# Tuning a nanobody against ParA

The target is the chromosome partitioning protein ParA from Stenotrophomonas.

Target sequence: MDTKLTRAELNDRLDDLKARAAIIAKSSPAGEQAQEVAGEAEVLEQYVATQDHRYFHDQVEAIIRDAGMVEPEAGNE

Starting nanobody, numbered sequentially along the chain: EVQLQASGGGLVQAGGSLRLSCAASGRTSGSYDSAWFRQAPGKEREFVTAISGDGDSTSYTDSVKGRFTISRDNAKNTVYLEMNSLKPEDTAVYYCATLVPSPLGGGVPKRKDLYWGQGTQVTVSS

Folding the sequences together gives this model.
């Protein structure tokens, strides 16, 4: 078994991340929400194949935005 | 390591009521943030309601407010969804979900593992 996810496996994990974000947005303190999602995304990123990195980052950004989360204050990234 | 068993779905007339249960087993010590989601045919899975681990915080999507009530019984490790005044638009497969703190947590972002129950079908006829 490869150490990297197929696109289909990645989509399953992104659906789980979306569900996690919805729960976090409704039950966790506002200051922790985006960090919790970002932390899970960092763990998942280790398994994302190189050709899927742009797609992965676009999907994570959309998930955070759709959940209505406030991004951590990062200044000039 | 945590297993969720969702039950209580069925066929009901519009205006009727159902009670869904989500029983947790396995590593069940502690109270966990839990939620119900639903997925209608041809639609994306959507959030319905959530309850905090201690039961003090609840939230509902607008379309179910006043009709659905989430609750929990931590002695039984079970989360409930009381559905009243059901509408055909509530027809969906309902899934419970629980975020469980990971033993491998660390750093500022806290790690939580997401567990899902199998779906239970709710069908509301007109």
């Amino acid at each position: 078994m490869d150490t990297k996810l197929t696109r289909a496996e990645l989509n399953d994990r992104l659906d789980d991340l979306k569900a996690r974000a919805a729960i976090i947005a409704k039950s966790s303190p506002a200051g922790e929400q985006a960090q919790e999602v970002a932390g899970e995304a960092e763990v998942l990123e280790q398994y994302v194949a190189t050709q899927d990195h742009r797609y992965f980052h676009d999907q994570v950004e959309a998930i955070i935005r759709d959940a209505g989360m406030v991004e951590p204050e990062a200044g000039n990234e | 390591e945590v297993q969720l068993q969702a039950s209580g779905g069925g066929l009901v007339q519009a205006g009727g009521s159902l009670r869904l249960s989500c029983a947790a087993s396995g590593r069940t010590s502690g109270s966990y943030d839990s939620a119900w989601f639903r997925q209608a045919p041809g639609k994306e899975r959507e959030f319905v309601t959530a309850i905090s681990g201690d039961g003090d915080s609840t939230s509902y999507t607008d379309s179910v407010k006043g009709r659905f009530t989430i609750s929990r019984d931590n002695a039984k490790n079970t989360v409930y969804l009381e559905m009243n005044s059901l509408k055909p638009e509530d027809t969906a497969v309902y899934y419970c979900a629980t975020l469980v703190p990971s033993p491998l947590g660390g750093g500022v972002p806290k790690r939580k593992d997401l567990y899902w129950g199998q779906g239970t079908q709710v069908t509301v006829s007109s």

Nothing here is measured in a lab: every structure and every outcome is a computer prediction.

## CDR1 and the base of CDR3

What does D33E do in the nanobody's CDR1?

Prediction: Binding is essentially unchanged. D33 hydrogen-bonds to the target's S27, while the longer glutamate only grazes S27 and I23. That bond appears dispensable at this stage, and the starting design remains the incumbent, the best so far.

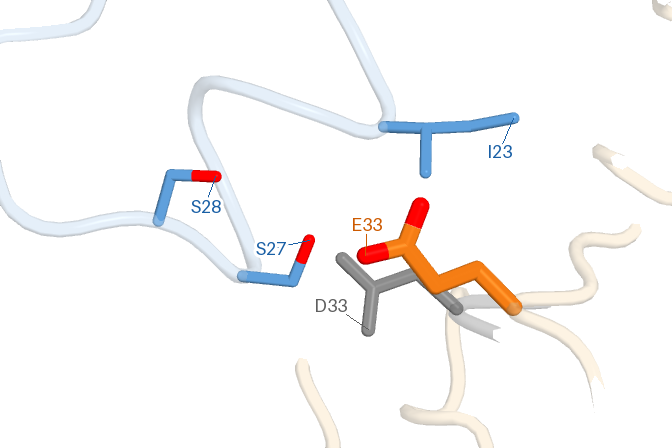
D33E near target I23, S27 and S28, with the old side chain gray, the new one orange and target residues blue. In every panel, a dashed line is a polar contact in that particular model; the description keeps to bonds found in a majority of the models.

How does R111L+K112R fare in CDR3?

Prediction: Binding is improved, and both swaps carry forward. Like the lysine, R112 makes a backbone hydrogen bond with the target's R20 and a salt bridge with E36. It adds a hydrogen bond to S28, plausibly because arginine's broad tip can serve several partners. Position 111 has little contact before or after, though this pair alone cannot separate the two effects.

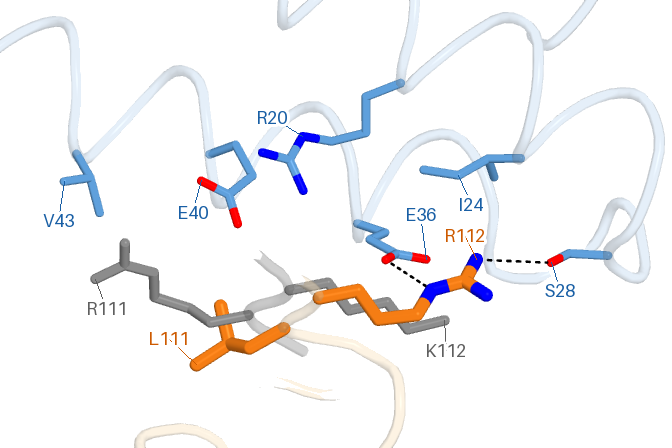
R111L+K112R with target R20, S28, E36, E40 and V43.

What about L114I, further along CDR3?

Prediction: The swap reduces binding. L114 rests against the target's D16, whereas the variant has no reliable docked position. Isoleucine is the same size but branches closer to the backbone, so shape may matter here as well as hydrophobicity.

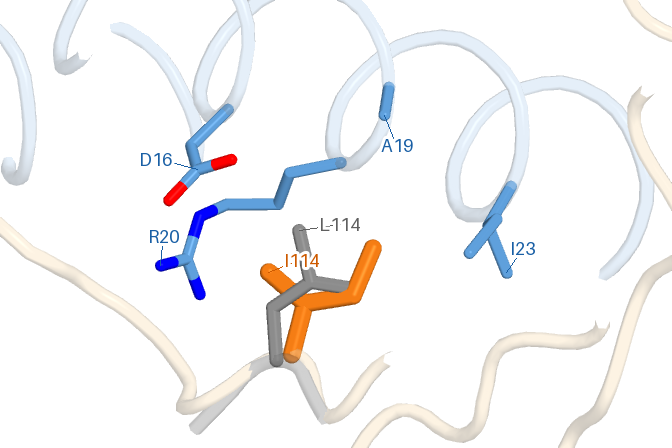
L114I laid onto the incumbent's pose, near target D16, A19 and R20.

What happens with L99K+R112Q?

Prediction: Binding is sharply reduced, and no convincing complex forms. The nanobody's L99 packs against target R20 and I23, an awkward setting for a positive charge. Neutral glutamine at 112 cannot keep the salt bridge to target E36. Either could explain the loss.

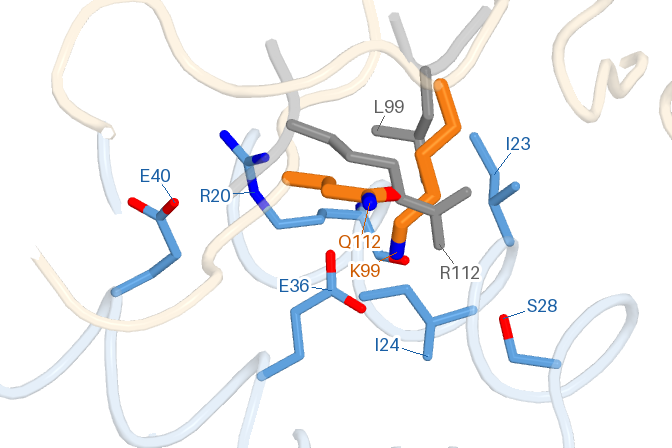
L99K+R112Q laid onto the incumbent's pose, with target R20, I23, S28 and E36.

How about D33N+L114F?

Prediction: Here too binding is greatly reduced, and the placement becomes uncertain. Asparagine removes the charge from the side chain bonded to the target's S27, and phenylalanine puts a rigid ring where leucine meets D16. Their shares of the damage are unknown.

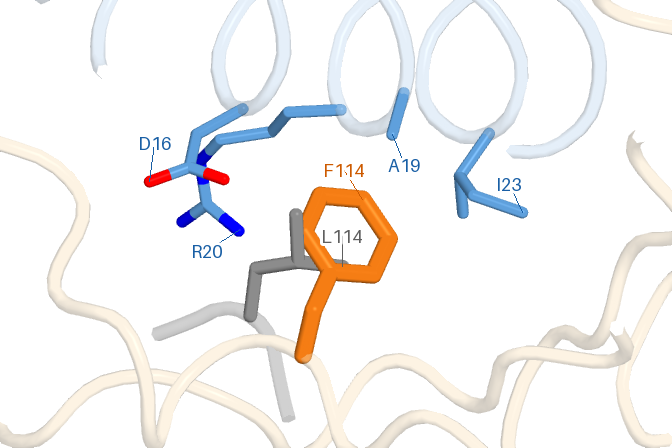
L114F beside target D16, A19, R20 and I23.

## CDR2 and the length of CDR3

What does S57R+S59G do in CDR2?

Prediction: Binding is greatly improved, making this variant the incumbent. S57 only brushes the target's K26, but arginine is long enough to lie along S27, S28 and P29, where a helix runs into a loop. Glycine gives up most of S59's contact with K26.

Elsewhere, nanobody A50 gains packing on target I23 and K110 on E36, while F37 leaves A22 and L114 leaves D16. The wider coverage probably helps, but neither swap is tested alone.

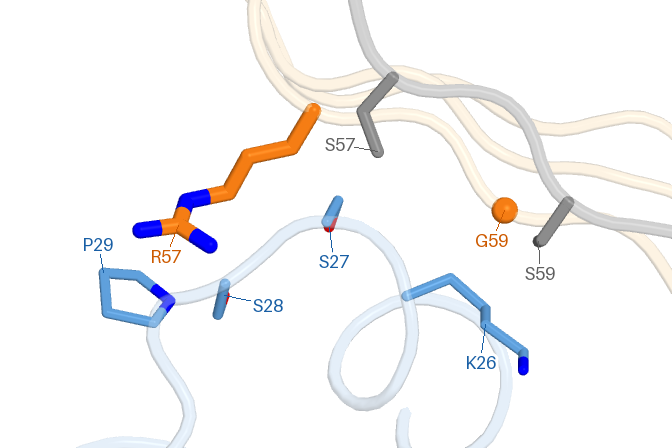
S57R+S59G against target K26, S27, S28 and P29.

How does D113G+L114I fare on this background?

Prediction: Binding is reduced. Position 113 hardly meets the target's R20 either way. I114 keeps the R20 packing that leucine now makes and adds A19, and nanobody L99 also gains R20. However, R112 loses its hydrogen bond to target S28, which may outweigh the extra packing.

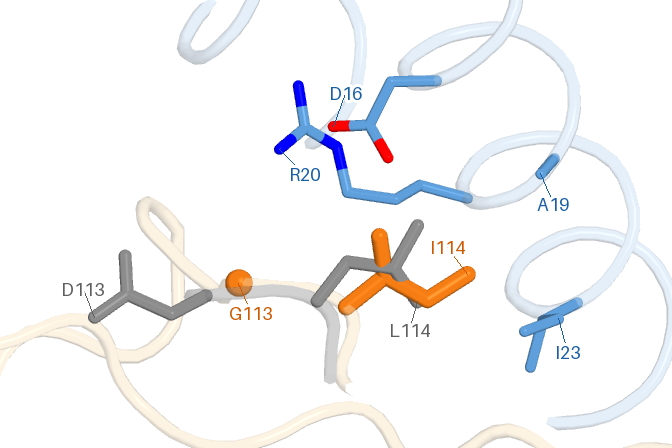
D113G+L114I with target D16, A19, R20 and I23.

What comes of P109L+L111F?

Prediction: The pair reduces binding. L109 reaches the target's G39, where proline has no consistent contact. But F111 loses leucine's packing on E40 and V43, and nanobody R112 loses a backbone hydrogen bond it now makes with E40. The single new contact seems a poor trade.

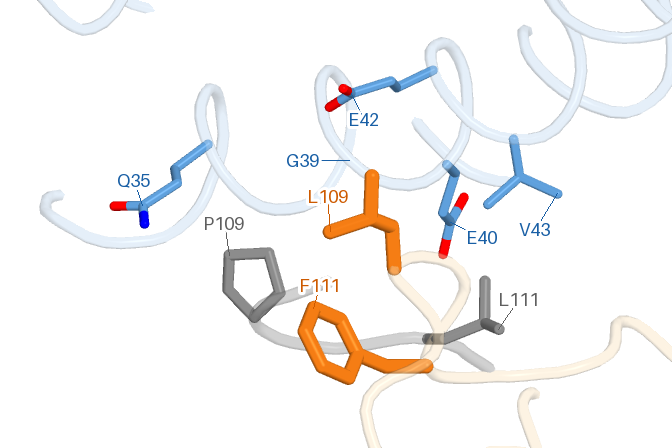
P109L+L111F near target G39, E40 and V43.

What does D113N do by itself?

Prediction: Binding is sharply reduced, with no dependable pose. D113 only skims the target's R20, so direct contacts don't explain this. The aspartate might help shape CDR3, although glycine here, alongside L114I, costs less.

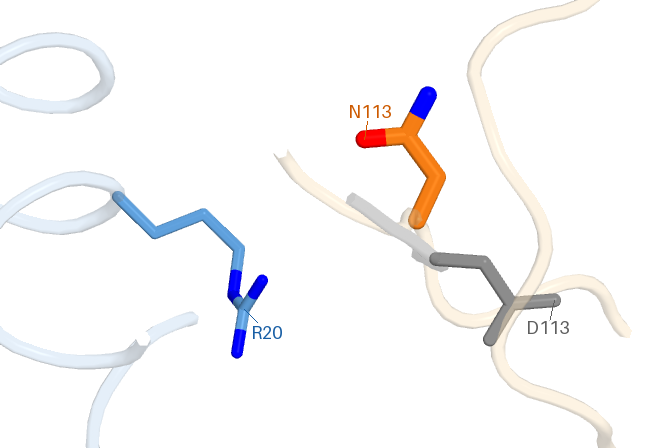
D113N beside target R20.

What about R112K+L114Y?

Prediction: The result is much reduced binding and no settled complex. R112 connects the target's R20, S28, E36 and E40, a network that lysine's smaller tip may not sustain. Tyrosine also puts a bulky ring where L114 packs on R20. Both are plausible culprits.

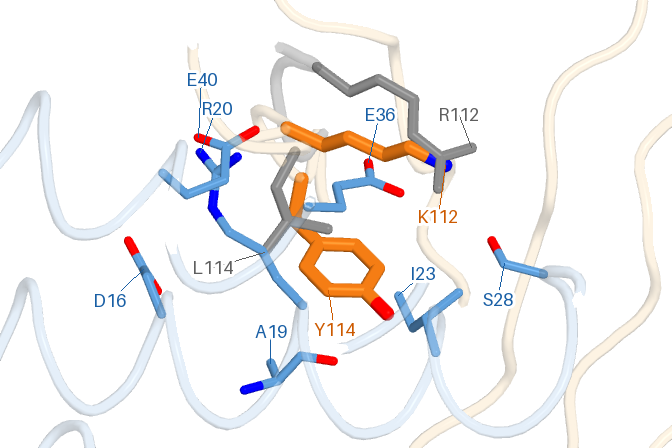
R112K+L114Y laid onto the incumbent's pose, with target R20, S28, E36 and E40.

How does A97I+K110S turn out?

Prediction: Binding is heavily reduced, and the docking is unresolved. A97 sits at the edge of contact with the target's I23, where isoleucine may be too large. K110 forms a salt bridge with target E32 and packs on E36, and serine has neither the charge nor the reach to replace it.

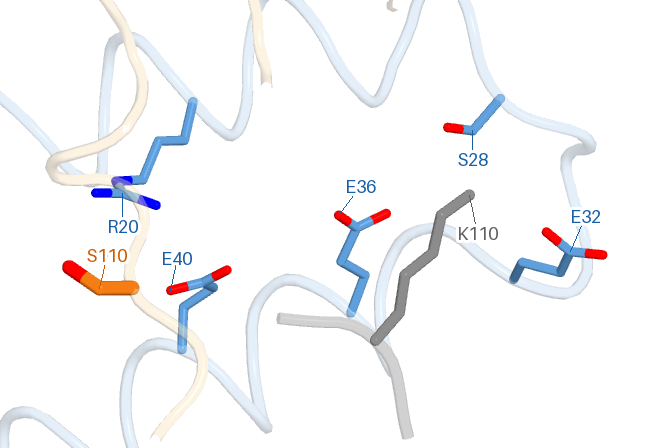
K110S laid onto the incumbent's pose, near target E32 and E36.

## Around the target's I23, S27 and E36

What does I51F+S52R do in CDR2?

Prediction: Binding is reduced, and the nanobody shifts on the target. F51 loses isoleucine's faint touch on target S27. Where S52 simply packs on S27, arginine also reaches I23, hydrogen-bonds to S27 and S28, and forms a salt bridge with E36.

Nanobody F47 and R57 gain contacts too, but D33 loses its hold on S27 and R57 its packing on S28. New bonds apparently need not pay off when they come with a disturbed fit.

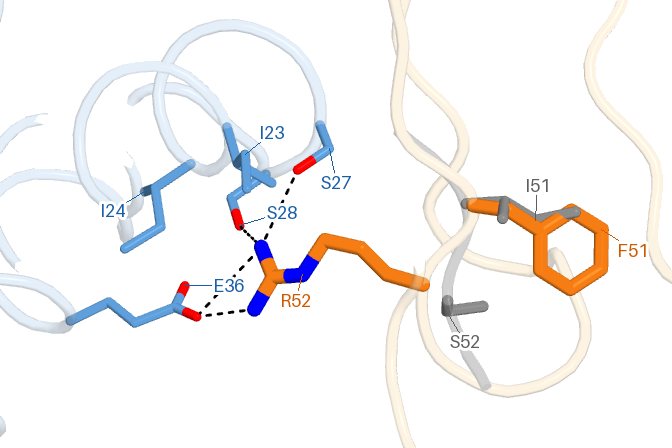
I51F+S52R with target I23, S27, S28 and E36, the old binder laid onto the new pose.

What happens with A35L in CDR1?

Prediction: This one swap greatly reduces binding and leaves no trustworthy pose. A35 already packs against the target's I23. Leucine's three extra carbons probably have nowhere to go, however well their chemistry suits a hydrophobic partner.

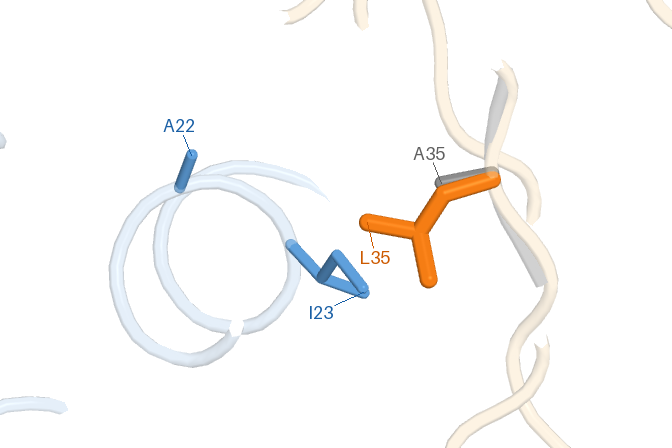
A35L laid onto the incumbent's pose, beside target A22 and I23.

What does R112K do alone?

Prediction: Binding is greatly reduced. Lysine keeps the backbone hydrogen bond with the target's R20 and the salt bridge to E36, but loses the bonds to S28 and E40. Nanobody K110 also lets go of E32 and E36. Positive charge alone is evidently insufficient, which suggests that arginine at 112 drove the earlier gain from R111L+K112R.

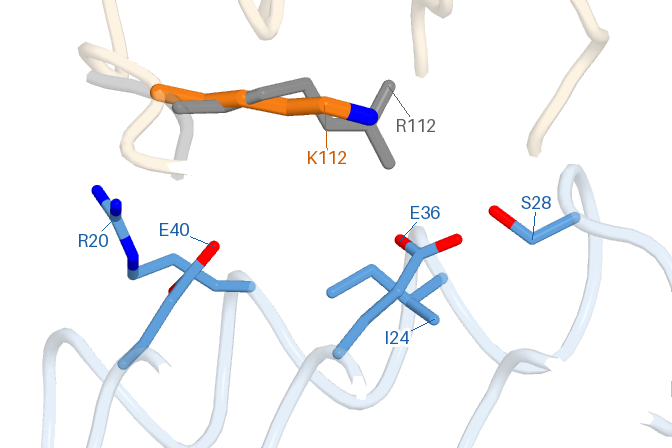
R112K among target R20, S28, E36 and E40.

How does D33T+G59S fare?

Prediction: Binding is much reduced, and no clear placement emerges. Branched, uncharged threonine may disrupt D33's hydrogen bond and packing with the target's S27. Serine restores a side chain beside target K26 that may no longer fit this arrangement. The pair cannot show which matters more.

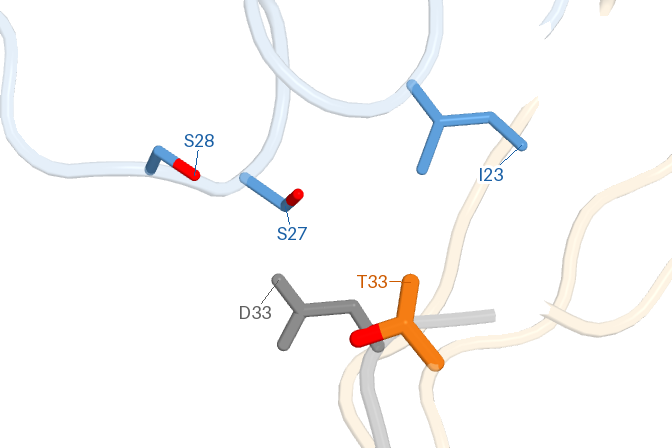
D33T near target I23, S27 and S28.

## CDR3 against the target's helices

What comes of L99V+L111H?

Prediction: Binding is sharply reduced, and the pose moves. Shorter V99 scarcely reaches the target's I23, while H111 leaves E40 and V43 and only brushes R13. Nanobody L114 gains packing on target A19, but D33, R57 and K110 each lose a contact. Loosening two packing points may let the whole interface slip.

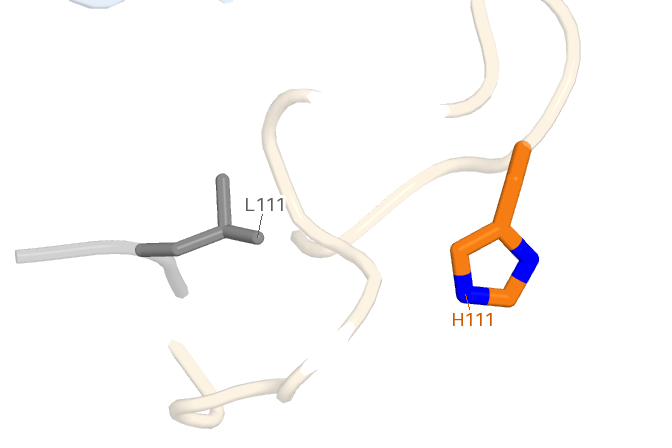
L111H with the old binder laid onto the new pose and no target residue close enough to draw.

What about L114W?

Prediction: Binding is greatly reduced, with no credible docked structure. L114 lies against the target's R20, and tryptophan's double ring is probably too big for that space. Every variant with an aromatic residue here fares badly, though only this one isolates the swap.

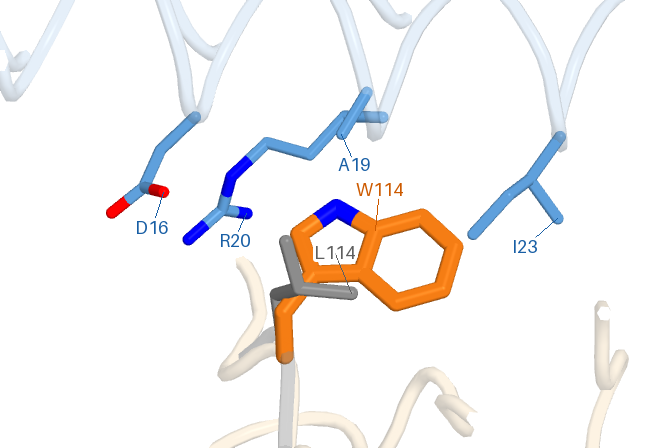
L114W laid onto the incumbent's pose, near target D16, A19 and R20.

How does A35G+P109W turn out?

Prediction: The variant has reduced binding. Glycine nearly abandons A35's contact with the target's I23, while W109 finds new packing on Q35 and G39. Nanobody F37 and L99 gain contacts, and R112 loses its backbone bond to target E40. Losing alanine's snug fit or proline's rigidity could be responsible.

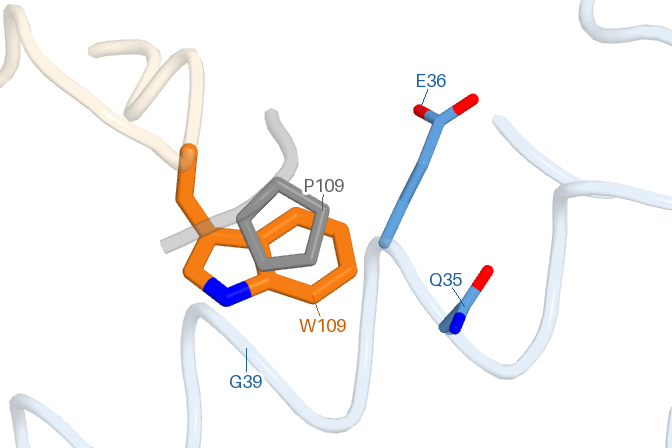
P109W against target Q35, E36 and G39.

What does L111R do?

Prediction: Binding is improved, and the swap is kept. Leucine packs on the target's E40 and V43, whereas arginine packs on E40 and adds a salt bridge to it. That charge pairing seems to outweigh losing both V43 and nanobody R112's backbone bond to E40. The same arginine hardly touches E40 in the starting design, so its value may depend on the intervening swaps.

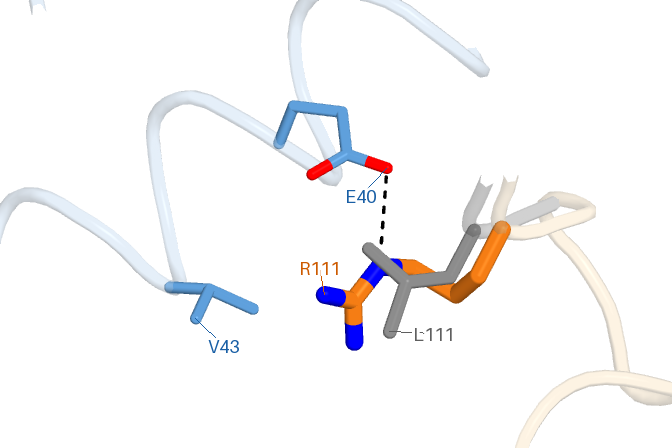
L111R beside target E40 and V43.

## The whole interface

The best design carries S57R+S59G+K112R, with position 111 back at its original arginine. Its interface is confidently modelled, and its predicted binding is greatly improved over the start.

Final sequence: EVQLQASGGGLVQAGGSLRLSCAASGRTSGSYDSAWFRQAPGKEREFVTAISGDGDRTGYTDSVKGRFTISRDNAKNTVYLEMNSLKPEDTAVYYCATLVPSPLGGGVPKRRDLYWGQGTQVTVSS

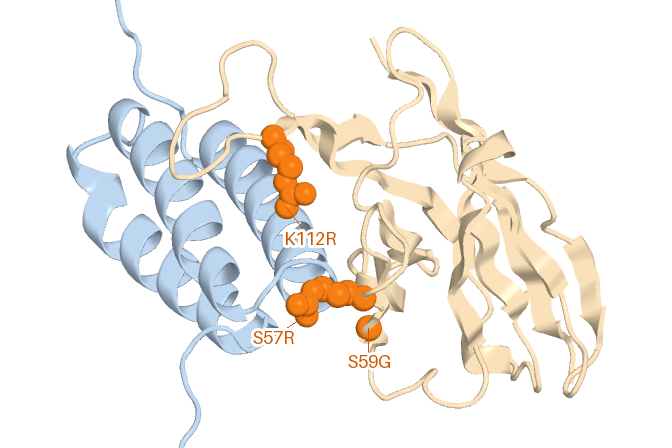
The final complex, with the target pale blue, the nanobody pale orange and side chains that differ from the start as orange spheres.

The predictions favor a closely fitted hydrophobic center. Nanobody A35, F37, A50 and L99 surround the target's I23, with alanine the preferred size at 35. L114 lies on target R20, where leucine beats isoleucine and tryptophan. In the framework, F47 packs on target A22 and K26, W116 packs on A19, and E44 pairs with K18, though none of these three is varied.

Around that center, they favor long, positive side chains facing the target's acidic residues: nanobody K110 for E32, R111 for E40 and R112 for E36. Position 112 specifically calls for arginine, which also reaches target S28. The target's S27 to P29 stretch is best covered by nanobody R57, accompanied by G59, with D33 and S52 against S27.

The models argue against extra bulk at nanobody positions 35 and 114, against lysine at 112, and against asparagine at 113 despite its slight contact. They also discourage chasing new contacts at the expense of those already holding the nanobody in place.